# Mutational analysis of a minibinder against UPF0235 protein X474_01765

The target was the bacterial UPF0235 protein X474_01765.

Target sequence: MLELKPSADGVSFAVKVTPRASKDSLNGVVEGVLKIRLNAPPVDGAANKALVRFLAKTLNTSKSRVKIISGEKSRQKRIKVSGITPEEVKKGLGV

Starting binder sequence: SVMTDDEFWDMVDRWEADQYREFARRYGGARNEARLKERLGVQLNAIIVEMWREWEAEKRRAAQ

Here is the predicted structure of the unmutated complex.
Amino acid sequence: MLELKPSADGVSFAVKVTPRASKDSLNGVVEGVLKIRLNAPPVDGAANKALVRFLAKTLNTSKSRVKIISGEKSRQKRIKVSGITPEEVKKGLGV
Amino acid sequence: SVMTDDEFWDMVDRWEADQYREFARRYGGARNEARLKERLGVQLNAIIVEMWREWEAEKRRAAQ
């Protein structure tokens, strides 16, 4: 089950990214971490941009509300989404 | 002869898991373990990018 950390203004959770996949997709949850495949190369911040865009679209929110709060240069990252509840995150991610 | 995308990332995932297992065995419980692990994540990603570049080059050669 995805581990969600609620706060006063949003929700954070851990993701693990696989770049250069055939399409952007959710790939399940392993040990509390959301697995995400991105159709973006793993260079020049392209994967990070694709990640933010994909999560914003998937959660039906703006890109400005989605931030990588740690792990910018790692496959393992922590994401914070502002203005959203844990229940909305679960529904949007299908978890 | 050339790995598929799935095979490449499966190999990378296994290699990466081994690196973190080795890290945990060596540094588990150490002061600053979290900081050292974060630095490891950055270092592993840099190696993975180079692995990816080599594999992309091999795919291009095989397609010619």

All structures and outcomes were computed rather than measured, with each mutant's effect inferred from its predicted complex.

## D6W+G41T+V49I

D6W+G41T+V49I was predicted to be strongly deleterious, and the starting design was retained. Originally, binder Asp6 formed a salt bridge with target Arg37, Gly41 grazed target Lys73 and Ser74, and Val49 rested against target Pro42. The mutant could not be placed reliably, so charge loss and crowding remained only possible explanations.

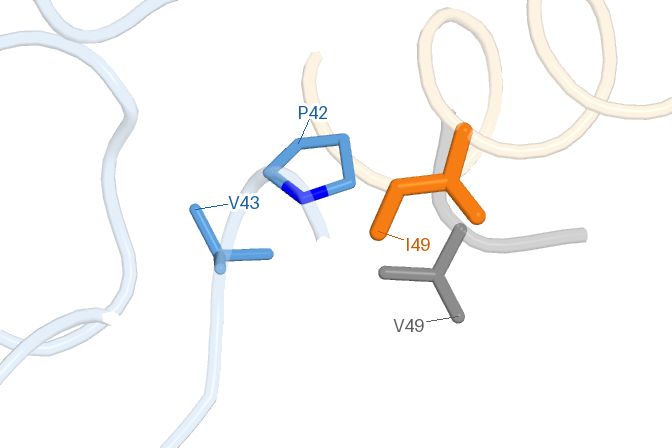
V49I beside target Pro42 and Val43, with the old side chain gray, the new one orange and target residues blue. Here and below, any dashes link polar atoms that lie close in one sampled model; only those that persist from model to model count as bonds in the text.

## W9E+G41E

W9E+G41E greatly underperformed the starting design in silico and was discarded. In the binder's first helix, Trp9 had covered target Thr18, Pro19 and Arg75 and hydrogen-bonded to the Pro19 backbone. No dependable complex emerged. Glutamate probably could not replace that broad aromatic surface, although G41E may also have contributed.

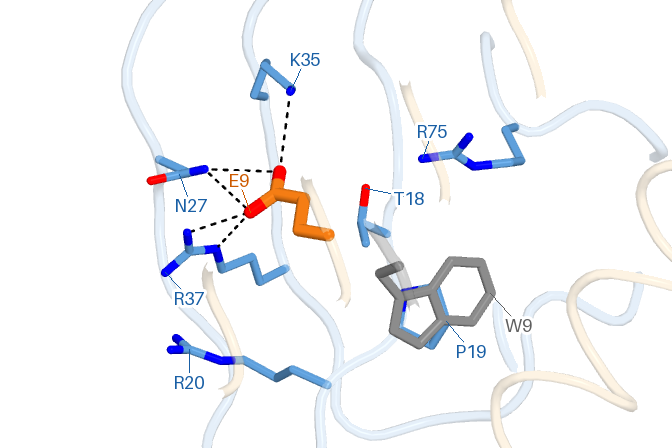
W9E with target residues including Thr18, Pro19 and Arg75.

## W52V+R53Y

W52V+R53Y was expected to enhance affinity and became the best design so far. In the binder's second helix, Trp52 had contacted target Pro41 and Pro42, whereas Val52 kept only Pro42. Binder Arg53 had brushed target Val43, while Tyr53 settled against Pro42, plausibly because aromatic rings pair well with proline.

Elsewhere, binder Asp13 gained a salt bridge to target Lys16 and binder Glu56 met target Arg20, although binder Trp9 lost its hydrogen bond. Neither mutation could be credited alone.

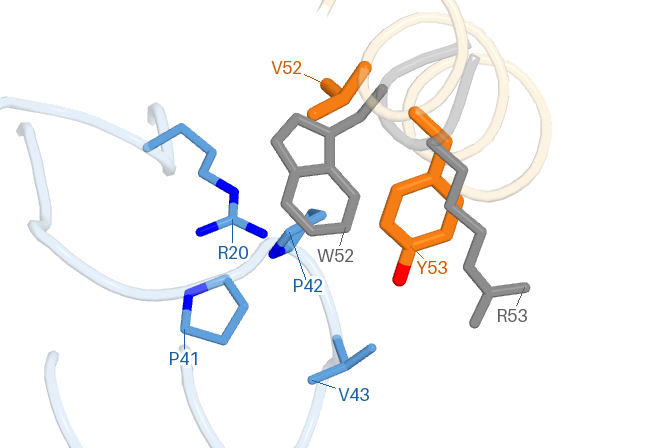
W52V+R53Y with target Arg20, Pro41, Pro42 and Val43.

## W9Y+E16S+V49I

The modelled interface deteriorated sharply with W9Y+E16S+V49I, which was dropped. Binder Glu16 had formed salt bridges with target Lys16 and Arg75, while binder Trp9 and Val49 lay against target Pro19 and Pro42, respectively. The mutant's position was uncertain, but removing a charge and shrinking an aromatic ring could both have weakened the first helix's predicted hold.

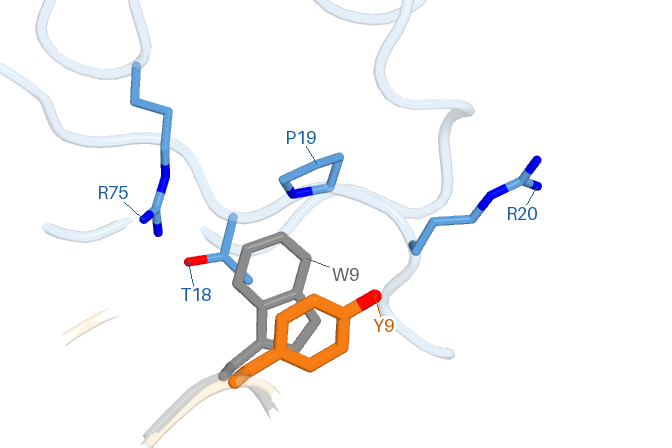
W9Y, overlaid on the earlier design's pose, with target Thr18, Pro19, Arg20 and Arg75.

## E16Y+N45H+V52I

E16Y+N45H+V52I was predicted to be very harmful and was not kept. Binder Asn45, in the second helix, had hydrogen-bonded to the backbone of target Lys73 and touched Ser74. Histidine may have fitted poorly there, and tyrosine lacked the charge of binder Glu16. Without a credible complex, the effect of isoleucine beside target Pro42 was unknown.

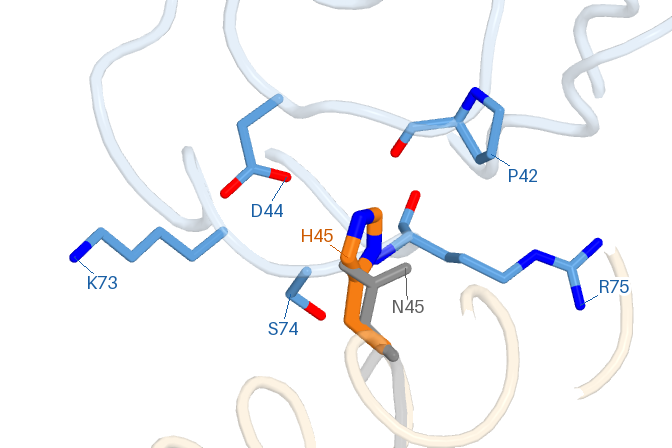
N45H, superimposed on the earlier design's pose, with target residues including Asp44, Lys73 and Ser74.

## V12E+I48L+Y53V

V12E+I48L+Y53V fell far behind the best design so far in silico and was set aside. Binder Val12 and Ile48 had only skimmed target Arg75, whereas Tyr53 leaned on target Pro42. Losing that ring was a plausible cause, though the mutant yielded no reliable arrangement to support this.

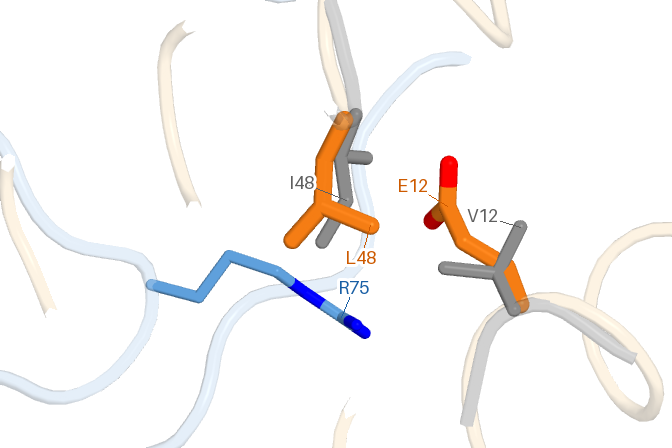
V12E+I48L, laid onto the earlier design's pose, with target Arg75.

## D5Y+V12Q+Y27N

D5Y+V12Q+Y27N was predicted to be beneficial, and all three mutations were carried forward. Early in the binder's first helix, Asp5 had scarcely reached target Arg20. Tyr5 instead nestled against target Thr18, Arg20, Ala21 and Arg37 and hydrogen-bonded to the Pro19 backbone.

Binder Gln12 stayed marginal to target Arg75, and position 27 made no persistent target contact before or after. Tyrosine's broad ring and capacity for hydrogen bonding therefore offered the likeliest explanation, although D5Y was not tested alone.

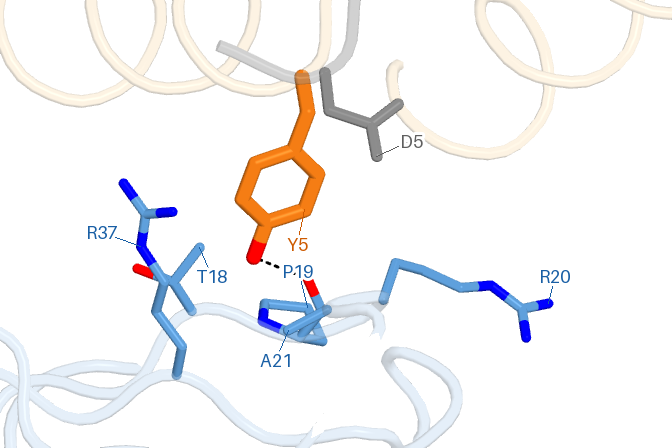
D5Y with target Thr18, Pro19, Arg20, Ala21 and Arg37.

## D6E+D13E

D6E+D13E was expected to reduce affinity substantially and was rejected. Binder Glu6 preserved the salt bridge to target Arg37. Binder Glu13 still paired with target Arg75 but exchanged Lys16 for Lys35. These contacts did not readily explain so large a decline, though the unchanged charges suggested that side-chain length mattered at one or both positions.

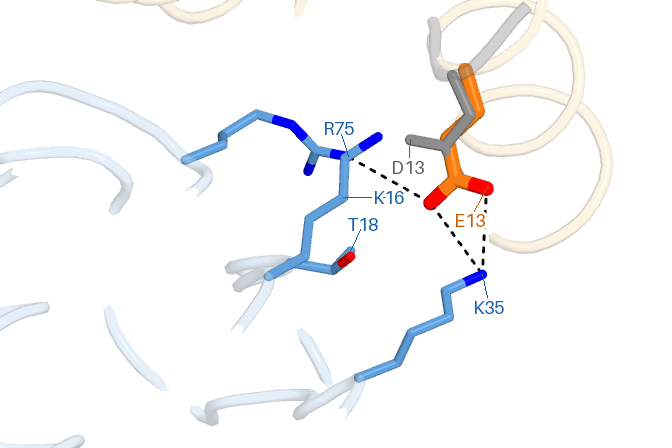
D13E with target Lys16, Thr18, Lys35 and Arg75.

## D13S+Y53F+E56Q

With D13S+Y53F+E56Q, the modelled interface deteriorated severely, and the mutant was discarded. Binder Asp13 had paired with target Lys16 and Arg75, and binder Glu56 with target Arg20. Neutralizing both acids seemed a likelier cause than removing the hydroxyl of binder Tyr53 beside target Pro42, but the new contacts could not be established.

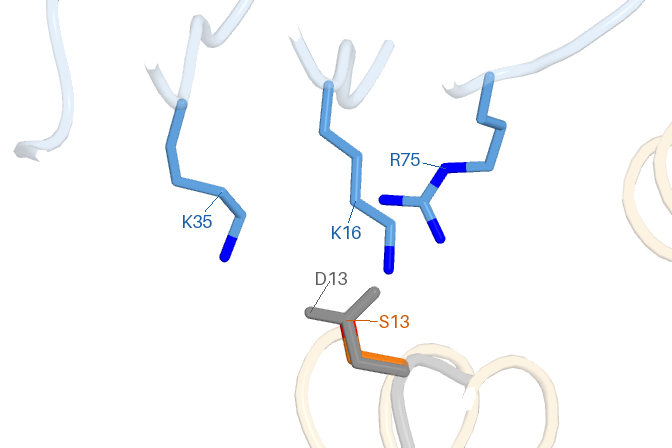
D13S, overlaid on the earlier design's pose, with target Lys16, Lys35 and Arg75.

## Y5H+V42K

Y5H+V42K underperformed by a wide margin in silico and was dropped. Binder His5 touched target Ala21 and hydrogen-bonded to the Arg20 backbone, but lacked tyrosine's contacts with Thr18, Pro19 and Arg37. Binder Lys42 lay against target Lys73, as valine had, bringing like charges together. The smaller ring, the added charge or both may have been responsible.

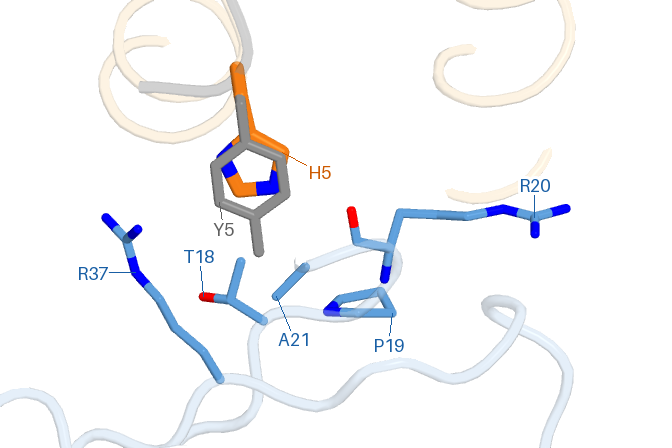
Y5H with target Thr18, Pro19, Arg20, Ala21 and Arg37.

## E16D+I48V+V52I

E16D+I48V+V52I was predicted to be highly deleterious and was not adopted. Aspartate kept the charge of binder Glu16 but may have been too short to bridge target Lys16 and Arg75. The other mutations trimmed a side chain at the fringe of target Arg75 and enlarged one against target Pro42. Although each change was conservative, no trustworthy binding mode remained.

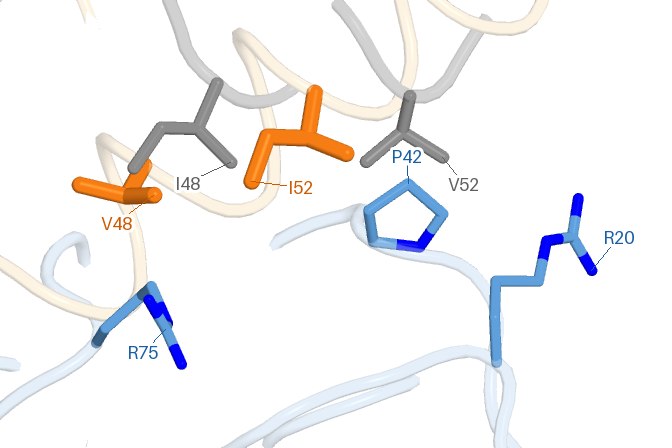
I48V+V52I, superimposed on the earlier design's pose, with target Arg20, Pro42 and Arg75.

## Y5N+N32D+V52W

A large reduction in affinity was expected for Y5N+N32D+V52W, which was rejected. Binder Asn5 only brushed target Arg20 and Ala21, giving up tyrosine's extensive contacts, while binder loop residue 32 still had no stable partner on the target.

Binder Trp52 reached target Pro41 as well as Pro42, but binder Val49 and Tyr53 lost their packing against Pro42, as did Glu56 against target Arg20. The bulky ring may thus have displaced its neighbours. A restored hydrogen bond from binder Trp9 to target Pro19 and new packing of binder Asn45 against target Lys73 did not compensate.

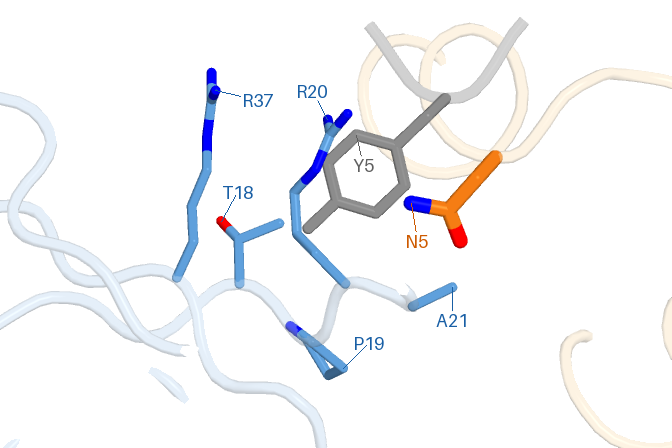
Y5N with target Thr18, Pro19, Arg20, Ala21 and Arg37.

## G28A+E38N+V42S

The modelled interface improved with G28A+E38N+V42S, making it the best design so far. In the binder's second helix, Asn38 lightly touched target Ser70 and Gly71, where Glu38 had made no lasting contact. Ser42 traded valine's packing against target Lys73 for glancing contact with Lys73 and Ser74. Binder loop residue 28 stayed outside the interface, and binder Tyr20 newly met target Gln76.

Small polar side chains may have suited this polar edge of the target, but the contacts did not clearly explain the gain.

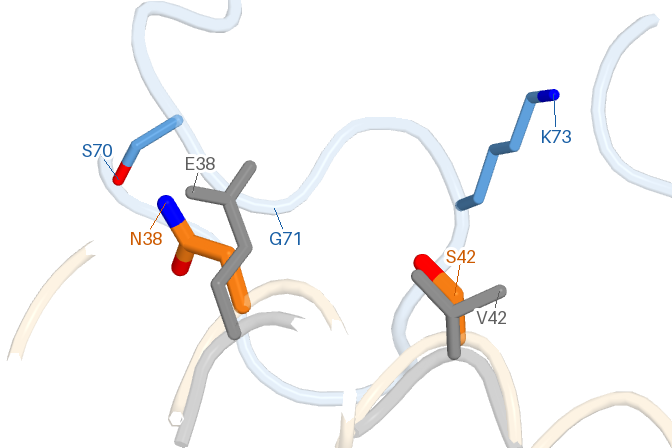
E38N+V42S with target Ser70, Gly71 and Lys73.

## E16Q+S42P+E56Q

E16Q+S42P+E56Q was predicted to be markedly harmful and was discarded. Glutamine preserved size but removed the charges that had linked binder Glu16 to target Lys16 and Arg75, and binder Glu56 to target Arg20. Proline could also have distorted the second helix near target Lys73. The mutant found no well-defined position on the target.

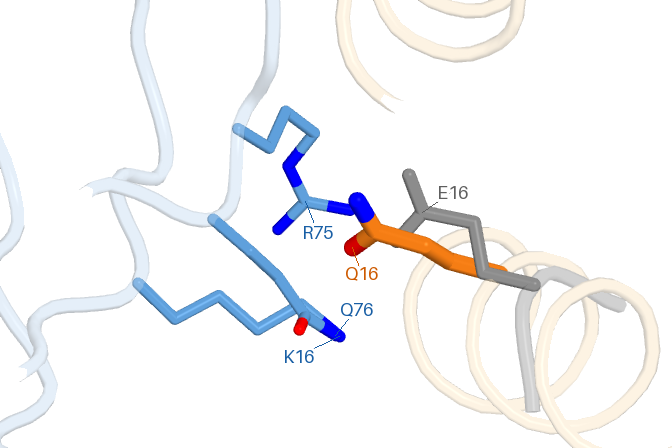
E16Q, laid onto the earlier design's pose, with target Lys16, Arg75 and Gln76.

## E16D+G41V

E16D+G41V heavily underperformed in silico and was not retained. It shortened binder Glu16, the partner of target Lys16 and Arg75, and added a branched side chain where binder Gly41 had grazed target Lys73 and Ser74. As with the threonine and glutamate mutants at position 41, no reliable complex formed, consistent with limited room there.

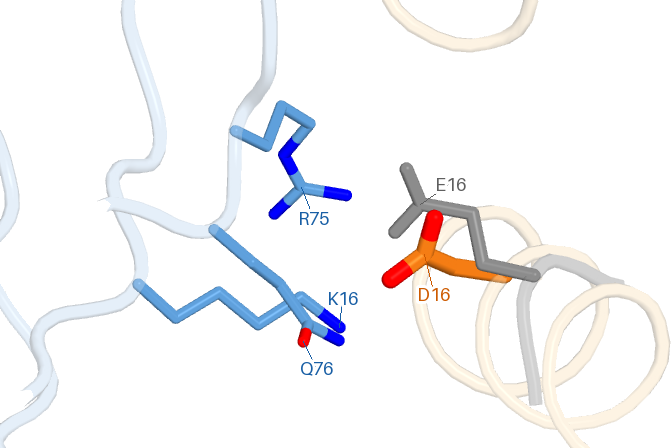
E16D, overlaid on the earlier design's pose, with target Lys16, Arg75 and Gln76.

## E16D+E56P

E16D+E56P was expected to reduce affinity greatly and was dropped. Besides shortening binder Glu16, it replaced the acid paired with target Arg20 by proline, which tends to disrupt helices. The mutant's placement was unresolved, and either mutation could have accounted for the decline.

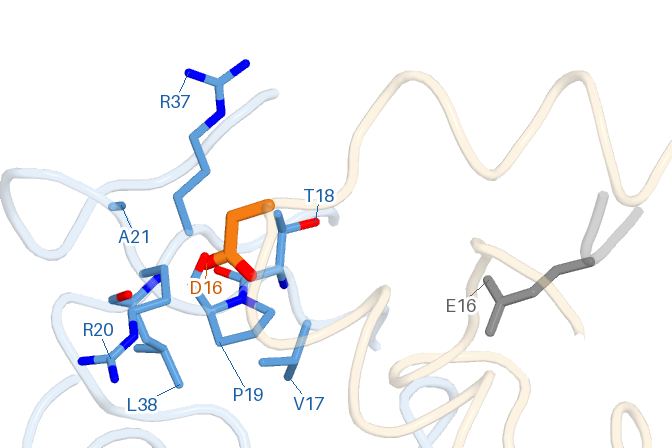
E16D, superimposed on the earlier design's pose, with target residues including Thr18, Pro19, Arg20 and Arg37.

## The best design and what the predictions favored

The best design overall carried D5Y+V12Q+Y27N+G28A+E38N+V42S+W52V+R53Y. It far outperformed the starting design in silico, and its interface was predicted with confidence.

Final binder sequence: SVMTYDEFWDMQDRWEADQYREFARRNAGARNEARLKNRLGSQLNAIIVEMVYEWEAEKRRAAQ

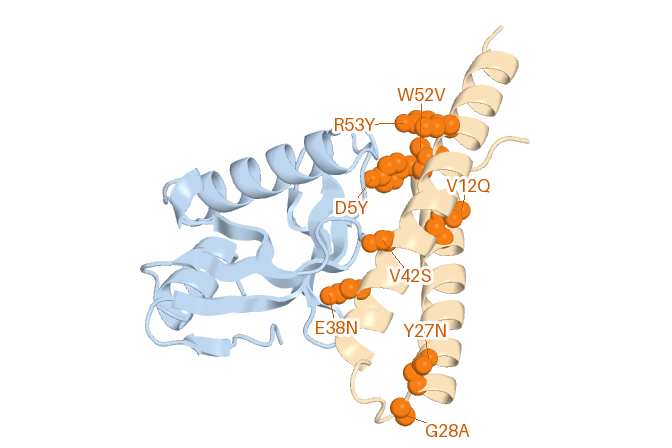
The final complex, with the target pale blue, the binder pale orange and side chains differing from the start as orange spheres.

The predictions favored acidic side chains facing the target's basic residues and aromatic or nonpolar ones against its proline-containing loops. On the binder's first helix, Tyr5 and Trp9 covered the region around target Thr18 and Pro19, and Tyr20 met target Gln76. Binder Asp6 paired with target Arg37, while binder Asp13 and Glu16 shared target Lys16 and Arg75.

On the binder's second helix, Asn45 hydrogen-bonded to target Asp44 and the Lys73 backbone. The compact Val49 and Val52 joined the ring of Tyr53 around target Pro42, and Glu56 formed a salt bridge with target Arg20.

Because every mutant combined several changes, individual preferences remained inferences. The predictions argued against neutralizing the binder's interface acids, changing their length at positions 6, 13 and 16, or shrinking the aromatics at positions 5, 9 and 53. They also disfavored added bulk at positions 41, 49 and 52, lysine at position 42, and proline within the second helix.